Scientist: The target is an HTH marR-type domain-containing protein from Thermofilum sp. NZ13: MASVSGEGEGGGAEELWFMERRHILVLLYLYREGMAIKSELRSLLKGDSIYVERVIMDLEERGLVREKQAGRRTRIFTLTDKGREVAELLDKLARKMAGEASQ

The starting nanobody, numbered sequentially along its chain, is: QVQLVESGGGSVQAGGSLRLSCAASGNTDSIYTYGWFRQAPGKEREGVAALRTVNGRTYYADSVKGRFTVSLDNAKNTVYLQMNSLKPEDTALYYCAAATPFIFGNPLLPSVYDYWGQGTQVTVSA

This is the structural model for those sequences.
Amino acid sequence: MASVSGEGEGGGAEELWFMERRHILVLLYLYREGMAIKSELRSLLKGDSIYVERVIMDLEERGLVREKQAGRRTRIFTLTDKGREVAELLDKLARKMAGEASQ
Amino acid sequence: QVQLVESGGGSVQAGGSLRLSCAASGNTDSIYTYGWFRQAPGKEREGVAALRTVNGRTYYADSVKGRFTVSLDNAKNTVYLQMNSLKPEDTALYYCAAATPFIFGNPLLPSVYDYWGQGTQVTVSA
Repeated sequence: MASVSGEGEGGGAEELWFMERRHILVLLYLYREGMAIKSELRSLLKGDSIYVERVIMDLEERGLVREKQAGRRTRIFTLTDKGREVAELLDKLARKMAGEASQ
Repeated sequence: QVQLVESGGGSVQAGGSLRLSCAASGNTDSIYTYGWFRQAPGKEREGVAALRTVNGRTYYADSVKGRFTVSLDNAKNTVYLQMNSLKPEDTALYYCAAATPFIFGNPLLPSVYDYWGQGTQVTVSA
């Protein structure tokens, strides 16, 4: 693309600026593992409960992750269709940065 | 920093069992994956088993599936490899390894691990 797919100038990159290391970890973890419960995400993020909730909220607000209540105390998280597409691109990018740079 | 110390190696006859232990110390909360590897004389180091700390999921080389079991005692920061139905082909120096980055690729590849133990010898006689 000659420019980002947006209709105006500077439209592509700002969509990514919310994304920190922990957002990327969650997206890639869900892409590889399929789903996670809340306790797995706490362990993955090595963070307190409030911080974990903020990361999840950021991803849900952008339509990348969805939650399903499974019983009284179990919250299940999965990628949306959009989230899977984004995670696949992140996975390809990560592989390029790690492997294809050797060319 | 993470330190890993293996124990439990020894000599056993084919068909026997051994249980290896790997005690982890230091910054163990940072570990996302434990792996067991082995190296026989004249061969390259190969992955045997791995365990993800986040969800407890395990991975095994085809050559050991059904015979070996990897497990973790989080309270003791100790990972185990239970080896049953041992064969002479299992003779090798066995290493414990730990990865602090989350491994998104194959956890049986030695190149993705940051920390290594010094190894414990397993010898299986016919």

Every structure and binding outcome we discuss is a computed prediction rather than a measurement.

What does Arg57Ala do in the binder's CDR2?

Colleague: Arg57 forms a salt bridge with target Glu33. The candidate scores level with the starting design, which remains the template for further edits. Alanine hardly reaches Glu33, so the bridge seems dispensable here.

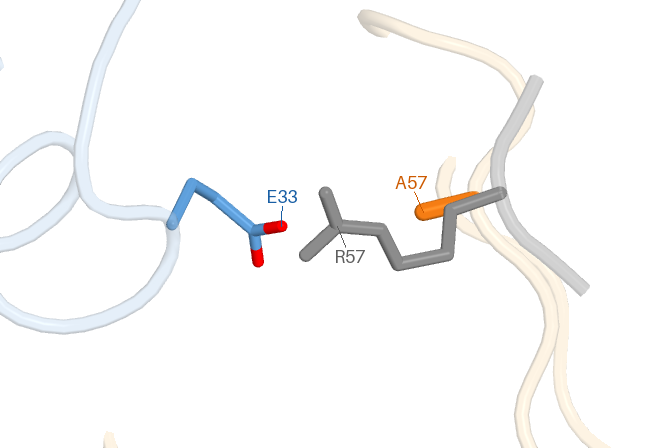
Arg57Ala beside target Glu33, with the old side chain gray, the new one orange and target residues blue. Only one of the repeated predictions is pictured each time, with dashes for its possible hydrogen bonds; the description keeps to bonds found in a majority of the models.

Scientist: What about Arg57Leu together with Asn106Phe?

Colleague: These replace the same bridging arginine and a CDR3 asparagine with no consistent target contact. The pair scores below the template. No reliable binding pose emerges, and I can't separate the two edits' effects.

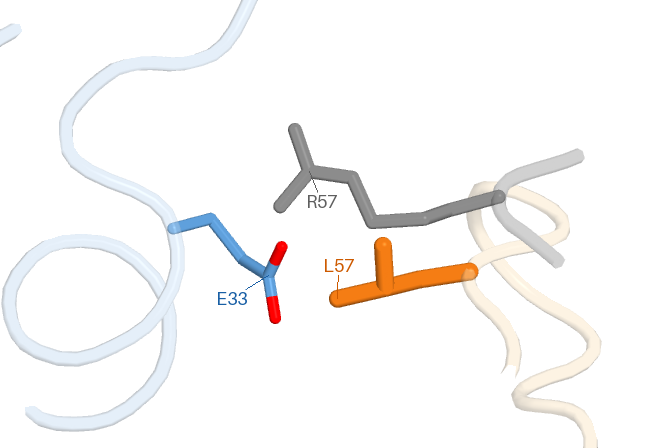
Arg57Leu beside target Glu33.

Scientist: And Phe104Trp, in CDR3?

Colleague: Phe104 rests against target Leu25 and Leu28, and its backbone hydrogen-bonds to target Arg32. Tryptophan is predicted to weaken binding. Its placement is uncertain, but the larger ring may fit this helical surface poorly.

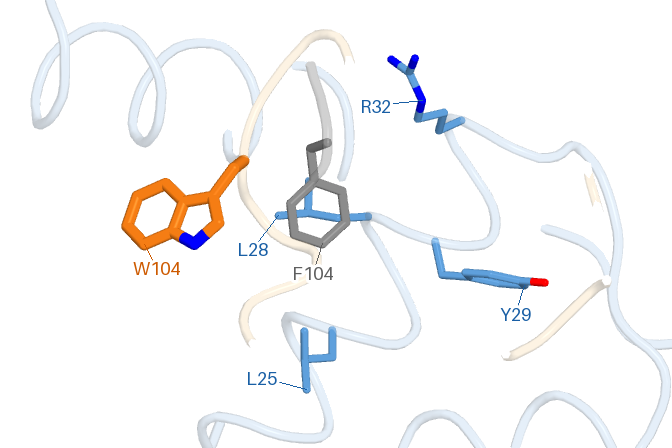
Phe104Trp laid onto the template's pose, with target Leu25, Leu28, Tyr29 and Arg32.

Scientist: How does Arg57Ser fare, again replacing the partner of target Glu33?

Colleague: It scores about the same as the template, which we keep. Serine only grazes Glu33, again suggesting that a small neutral residue is tolerated.

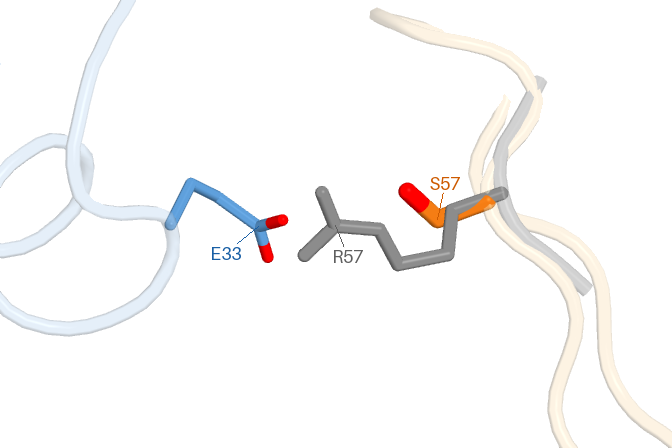
Arg57Ser beside target Glu33.

Scientist: What happens with Phe104His?

Colleague: This swaps the ring lying on target Leu25 and Leu28, and the candidate scores below the template. There is no dependable pose, though a more polar ring plausibly suits those leucines less well.

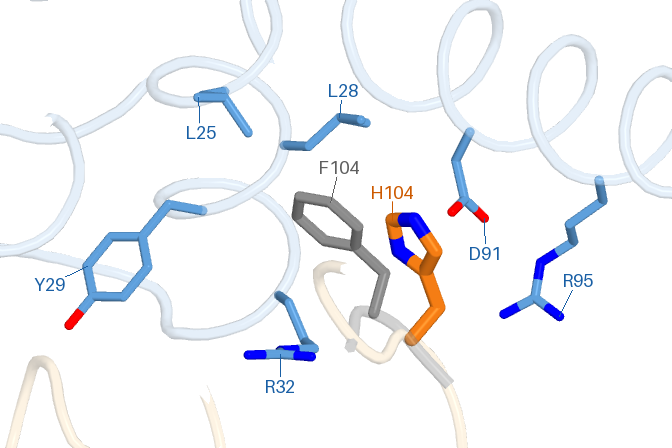
Phe104His among target Leu25, Leu28, Arg32 and Asp91.

Scientist: In CDR1, what do Asp29Tyr and Ser30Gly do together?

Colleague: Asp29 hydrogen-bonds through its backbone to Lys46 in a target loop, while Ser30 has no regular partner. The pair is predicted to strengthen binding and becomes the template. Binder Tyr29 keeps that bond, adds one to the lysine's backbone and lies against the lysine, which Gly30 merely brushes. An aromatic ring may suit lysine's long hydrocarbon stem, and glycine may help CDR1 bend, but neither edit is isolated.

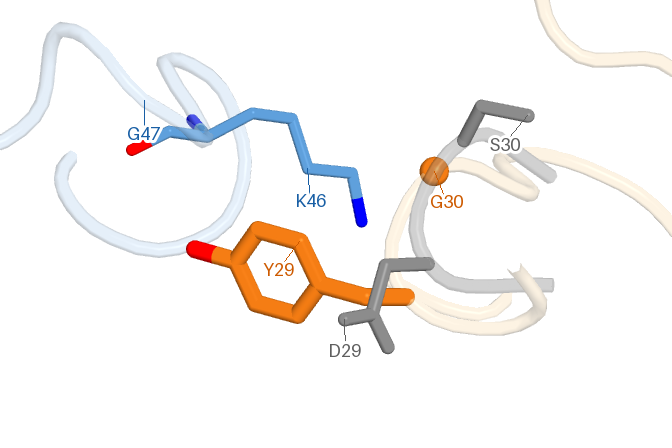
Asp29Tyr and Ser30Gly beside target Lys46 and Gly47.

Scientist: What does Phe104Met do on that template?

Colleague: It removes the ring contacting target Leu25 and Leu28, and the candidate scores below the template. The binder can't be placed with confidence. Perhaps a flexible chain replaces the ring's packing poorly in this setting.

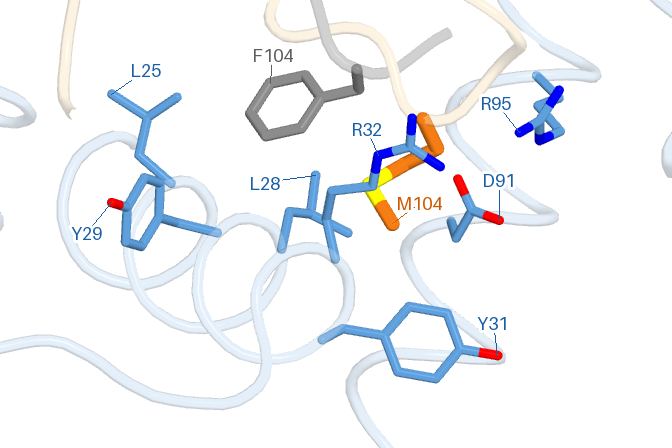
Phe104Met among target Leu25, Leu28, Arg32 and Asp91.

Scientist: And next door, Ile103Lys?

Colleague: Ile103 has no persistent target contact here. The edit is predicted to weaken binding. With the pose unresolved, the contacts don't explain why.

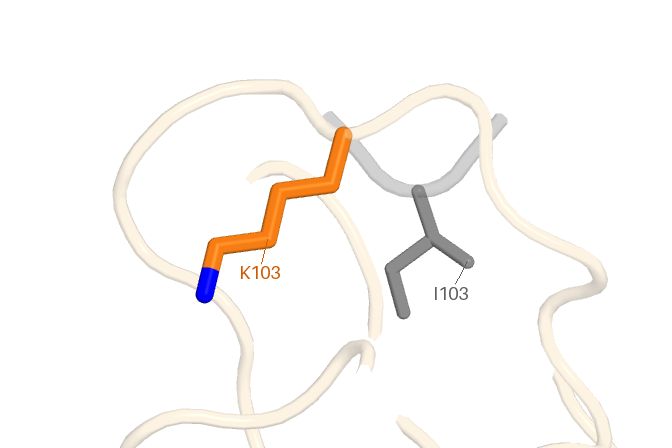
Ile103Lys, with no target residue close enough to draw.

Scientist: How about Arg52Gly in CDR2?

Colleague: Arg52 forms a salt bridge with target Glu33 but also sits near the like charge of target Arg32. This candidate scores above the template and replaces it. Gly52 makes no lasting target contact, while binder Tyr59 gains a hydrogen bond to Arg32 and binder Phe104 leaves target Leu25. Relief from repulsion or crowding probably outweighs the lost bridge.

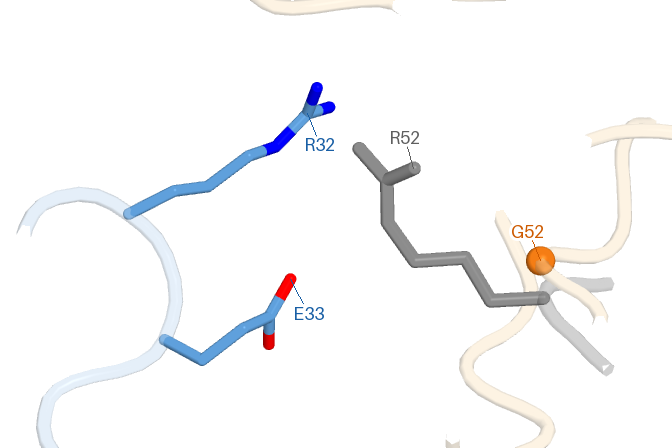
Arg52Gly beside target Arg32 and Glu33.

Scientist: What follows from Arg57Glu?

Colleague: It reverses the charge paired with target Glu33, and scores far below the template. No trustworthy pose remains. Alanine and serine are tolerated on the starting design, so repulsion from Glu33 is a likely cause, though this bridge may also matter more without binder Arg52.

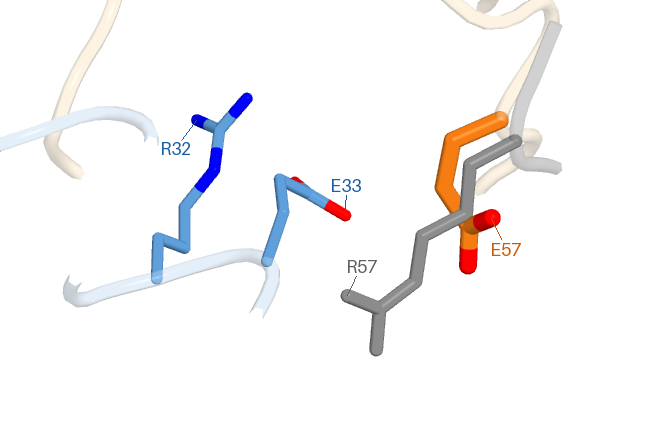
Arg57Glu beside target Arg32 and Glu33.

Scientist: What does Phe104Met give on the current template?

Colleague: Phe104 now sits against target Leu28 and Ala94. Here the edit is predicted to strengthen binding, and it is carried forward. Methionine nestles against target Leu28, Arg32 and Asp91. Binder Phe102 gains contact with Leu28, while binder Tyr59 loses its bond to Arg32. Only Arg52Gly distinguishes this from the earlier methionine candidate, so that edit may shift the interface to suit a flexible chain.

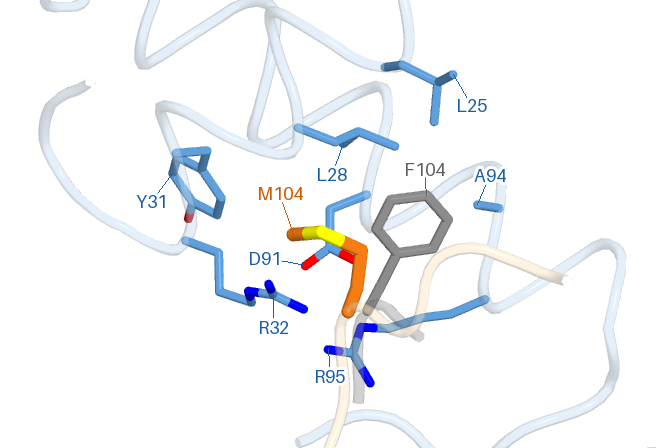
Phe104Met among target Leu28, Arg32, Asp91 and Ala94.

Scientist: And Val54Ile with Tyr59Val?

Colleague: Val54 fits against target Tyr29, Glu40, Ser43 and Leu44, while Tyr59 only skims target Arg32 and Glu33. Predicted binding is essentially unchanged, so the template stays. Isoleucine meets the same residues, and Val59 has no settled contact. The extra carbon at 54 seems to add little, although the edits could offset each other.

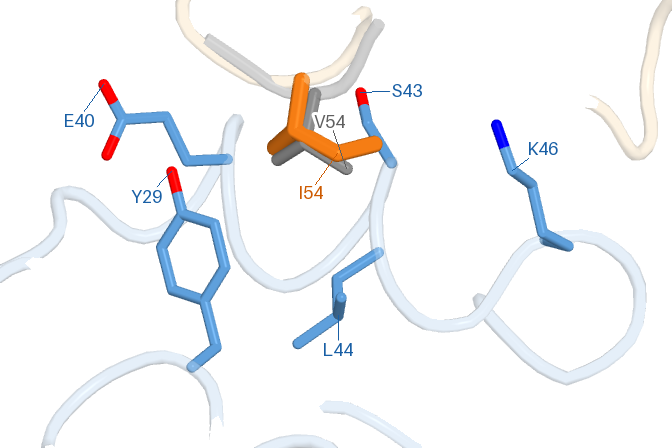
Val54Ile among target Tyr29, Glu40, Ser43 and Leu44.

Scientist: How does Ile103Lys behave in this setting?

Colleague: The backbone of Ile103 now hydrogen-bonds to target Arg32. The candidate scores far below the template. Lysine scarcely meets Arg32, and binder Ile31, Val54 and Phe102 lose contacts with target Lys46, Ser43 and Leu44, respectively. New contacts from binder Tyr59 to target Glu33 and binder Met104 to target Tyr31 evidently don't compensate. In both templates, lysine may unsettle CDR3 or bring unwelcome positive charge toward Arg32.

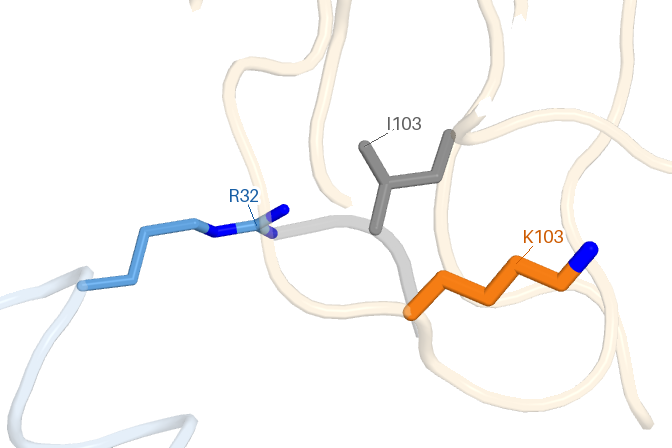
Ile103Lys beside target Arg32.

Scientist: What about Pro101Thr, also in CDR3?

Colleague: Pro101 has no stable contact with the target. The candidate scores above the template and takes its place. Threonine has none either, so contacts don't explain the gain. Removing proline's backbone constraint might let the loop settle better.

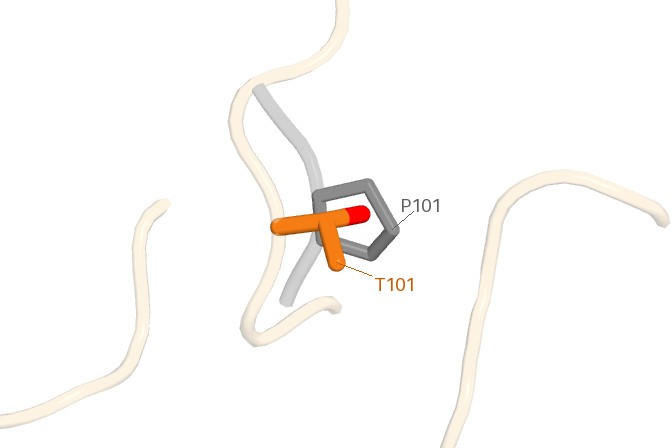
Pro101Thr, with no target residue close enough to draw.

Scientist: What does Gly30Asn do?

Colleague: Gly30 lies at the fringe of target Lys46. This candidate scores on a par with the template and isn't kept. Asparagine is equally peripheral, suggesting that glycine isn't essential here.

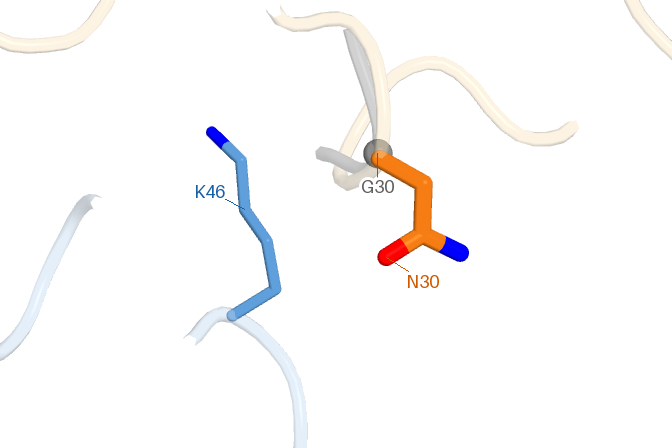
Gly30Asn beside target Lys46.

Scientist: And Tyr32Arg combined with Phe102Leu?

Colleague: Binder Tyr32 lies against target Leu44 and Lys46 and hydrogen-bonds to the Leu44 backbone. Phe102 contacts target Leu25, Leu28, Tyr29, Arg32 and Leu44. The pair is predicted to weaken binding greatly, leaving no convincing pose. Lost aromatic packing or a positive charge near Lys46 could be responsible, but I can't single out either edit.

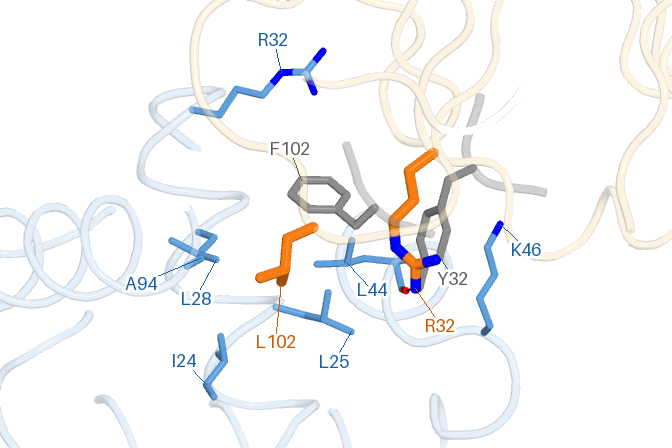
Tyr32Arg and Phe102Leu with target Leu25, Leu28, Arg32, Leu44 and Lys46.

Scientist: What happens with Tyr29Phe in the binder?

Colleague: That tyrosine leans on target Lys46, hydrogen-bonds to the lysine's backbone and makes another bond through its own backbone. The candidate scores below the template. Phenylalanine keeps the packing and its own backbone bond but loses the other, and binder Ile31 loses its backbone bond to Lys46. The hydroxyl probably helps anchor CDR1.

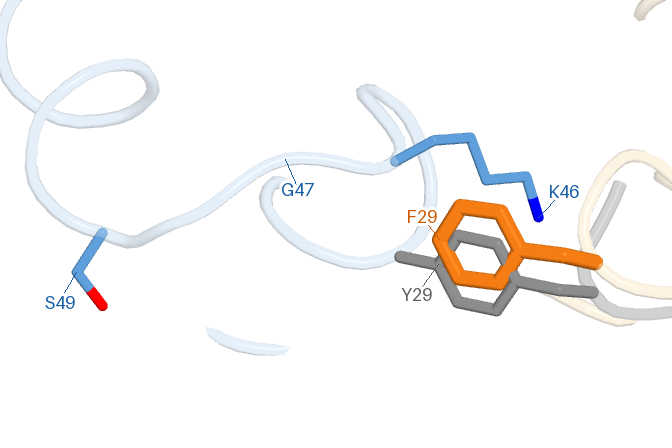
Tyr29Phe beside target Lys46, Gly47 and Ser49.

Scientist: Which design is best overall?

Colleague: The template carrying Asp29Tyr, Ser30Gly, Arg52Gly, Pro101Thr and Phe104Met scores far above the start, with moderate confidence in its predicted interface. Its sequence is: QVQLVESGGGSVQAGGSLRLSCAASGNTYGIYTYGWFRQAPGKEREGVAALGTVNGRTYYADSVKGRFTVSLDNAKNTVYLQMNSLKPEDTALYYCAAATTFIMGNPLLPSVYDYWGQGTQVTVSA

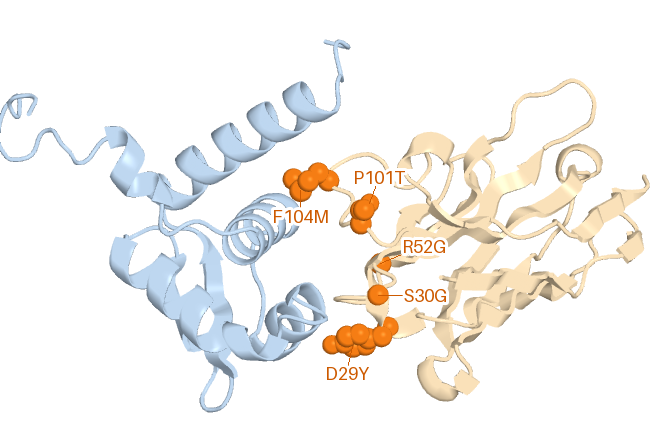
The final complex, with the target pale blue, the binder pale orange and side chains that differ from the start as orange spheres.

Scientist: So what does this target want from a binder?

Colleague: Around target Leu44 and Lys46, the predictions favor tyrosines at binder positions 29 and 32, which both pack and hydrogen-bond to the target's backbone. On the helical surface around target Leu28, they favor a hydrophobic CDR3 stretch of Phe102, Ile103 and Met104, preceded by threonine rather than proline. Methionine is preferred only with glycine at 52; with arginine there, phenylalanine outscores methionine, histidine and tryptophan.

In CDR2, a branched hydrophobic residue at 54 covers target Tyr29 and Leu44, and the unedited Asn55 hydrogen-bonds to target Tyr29 and Glu33. Binder Arg57 pairs with Glu33, though small neutral residues do as well on the starting design. The predictions argue against arginine at 52 or lysine at 103 near target Arg32, glutamate at 57 facing Glu33, removing the hydroxyl at 29, and giving up the rings at 32 and 102 together.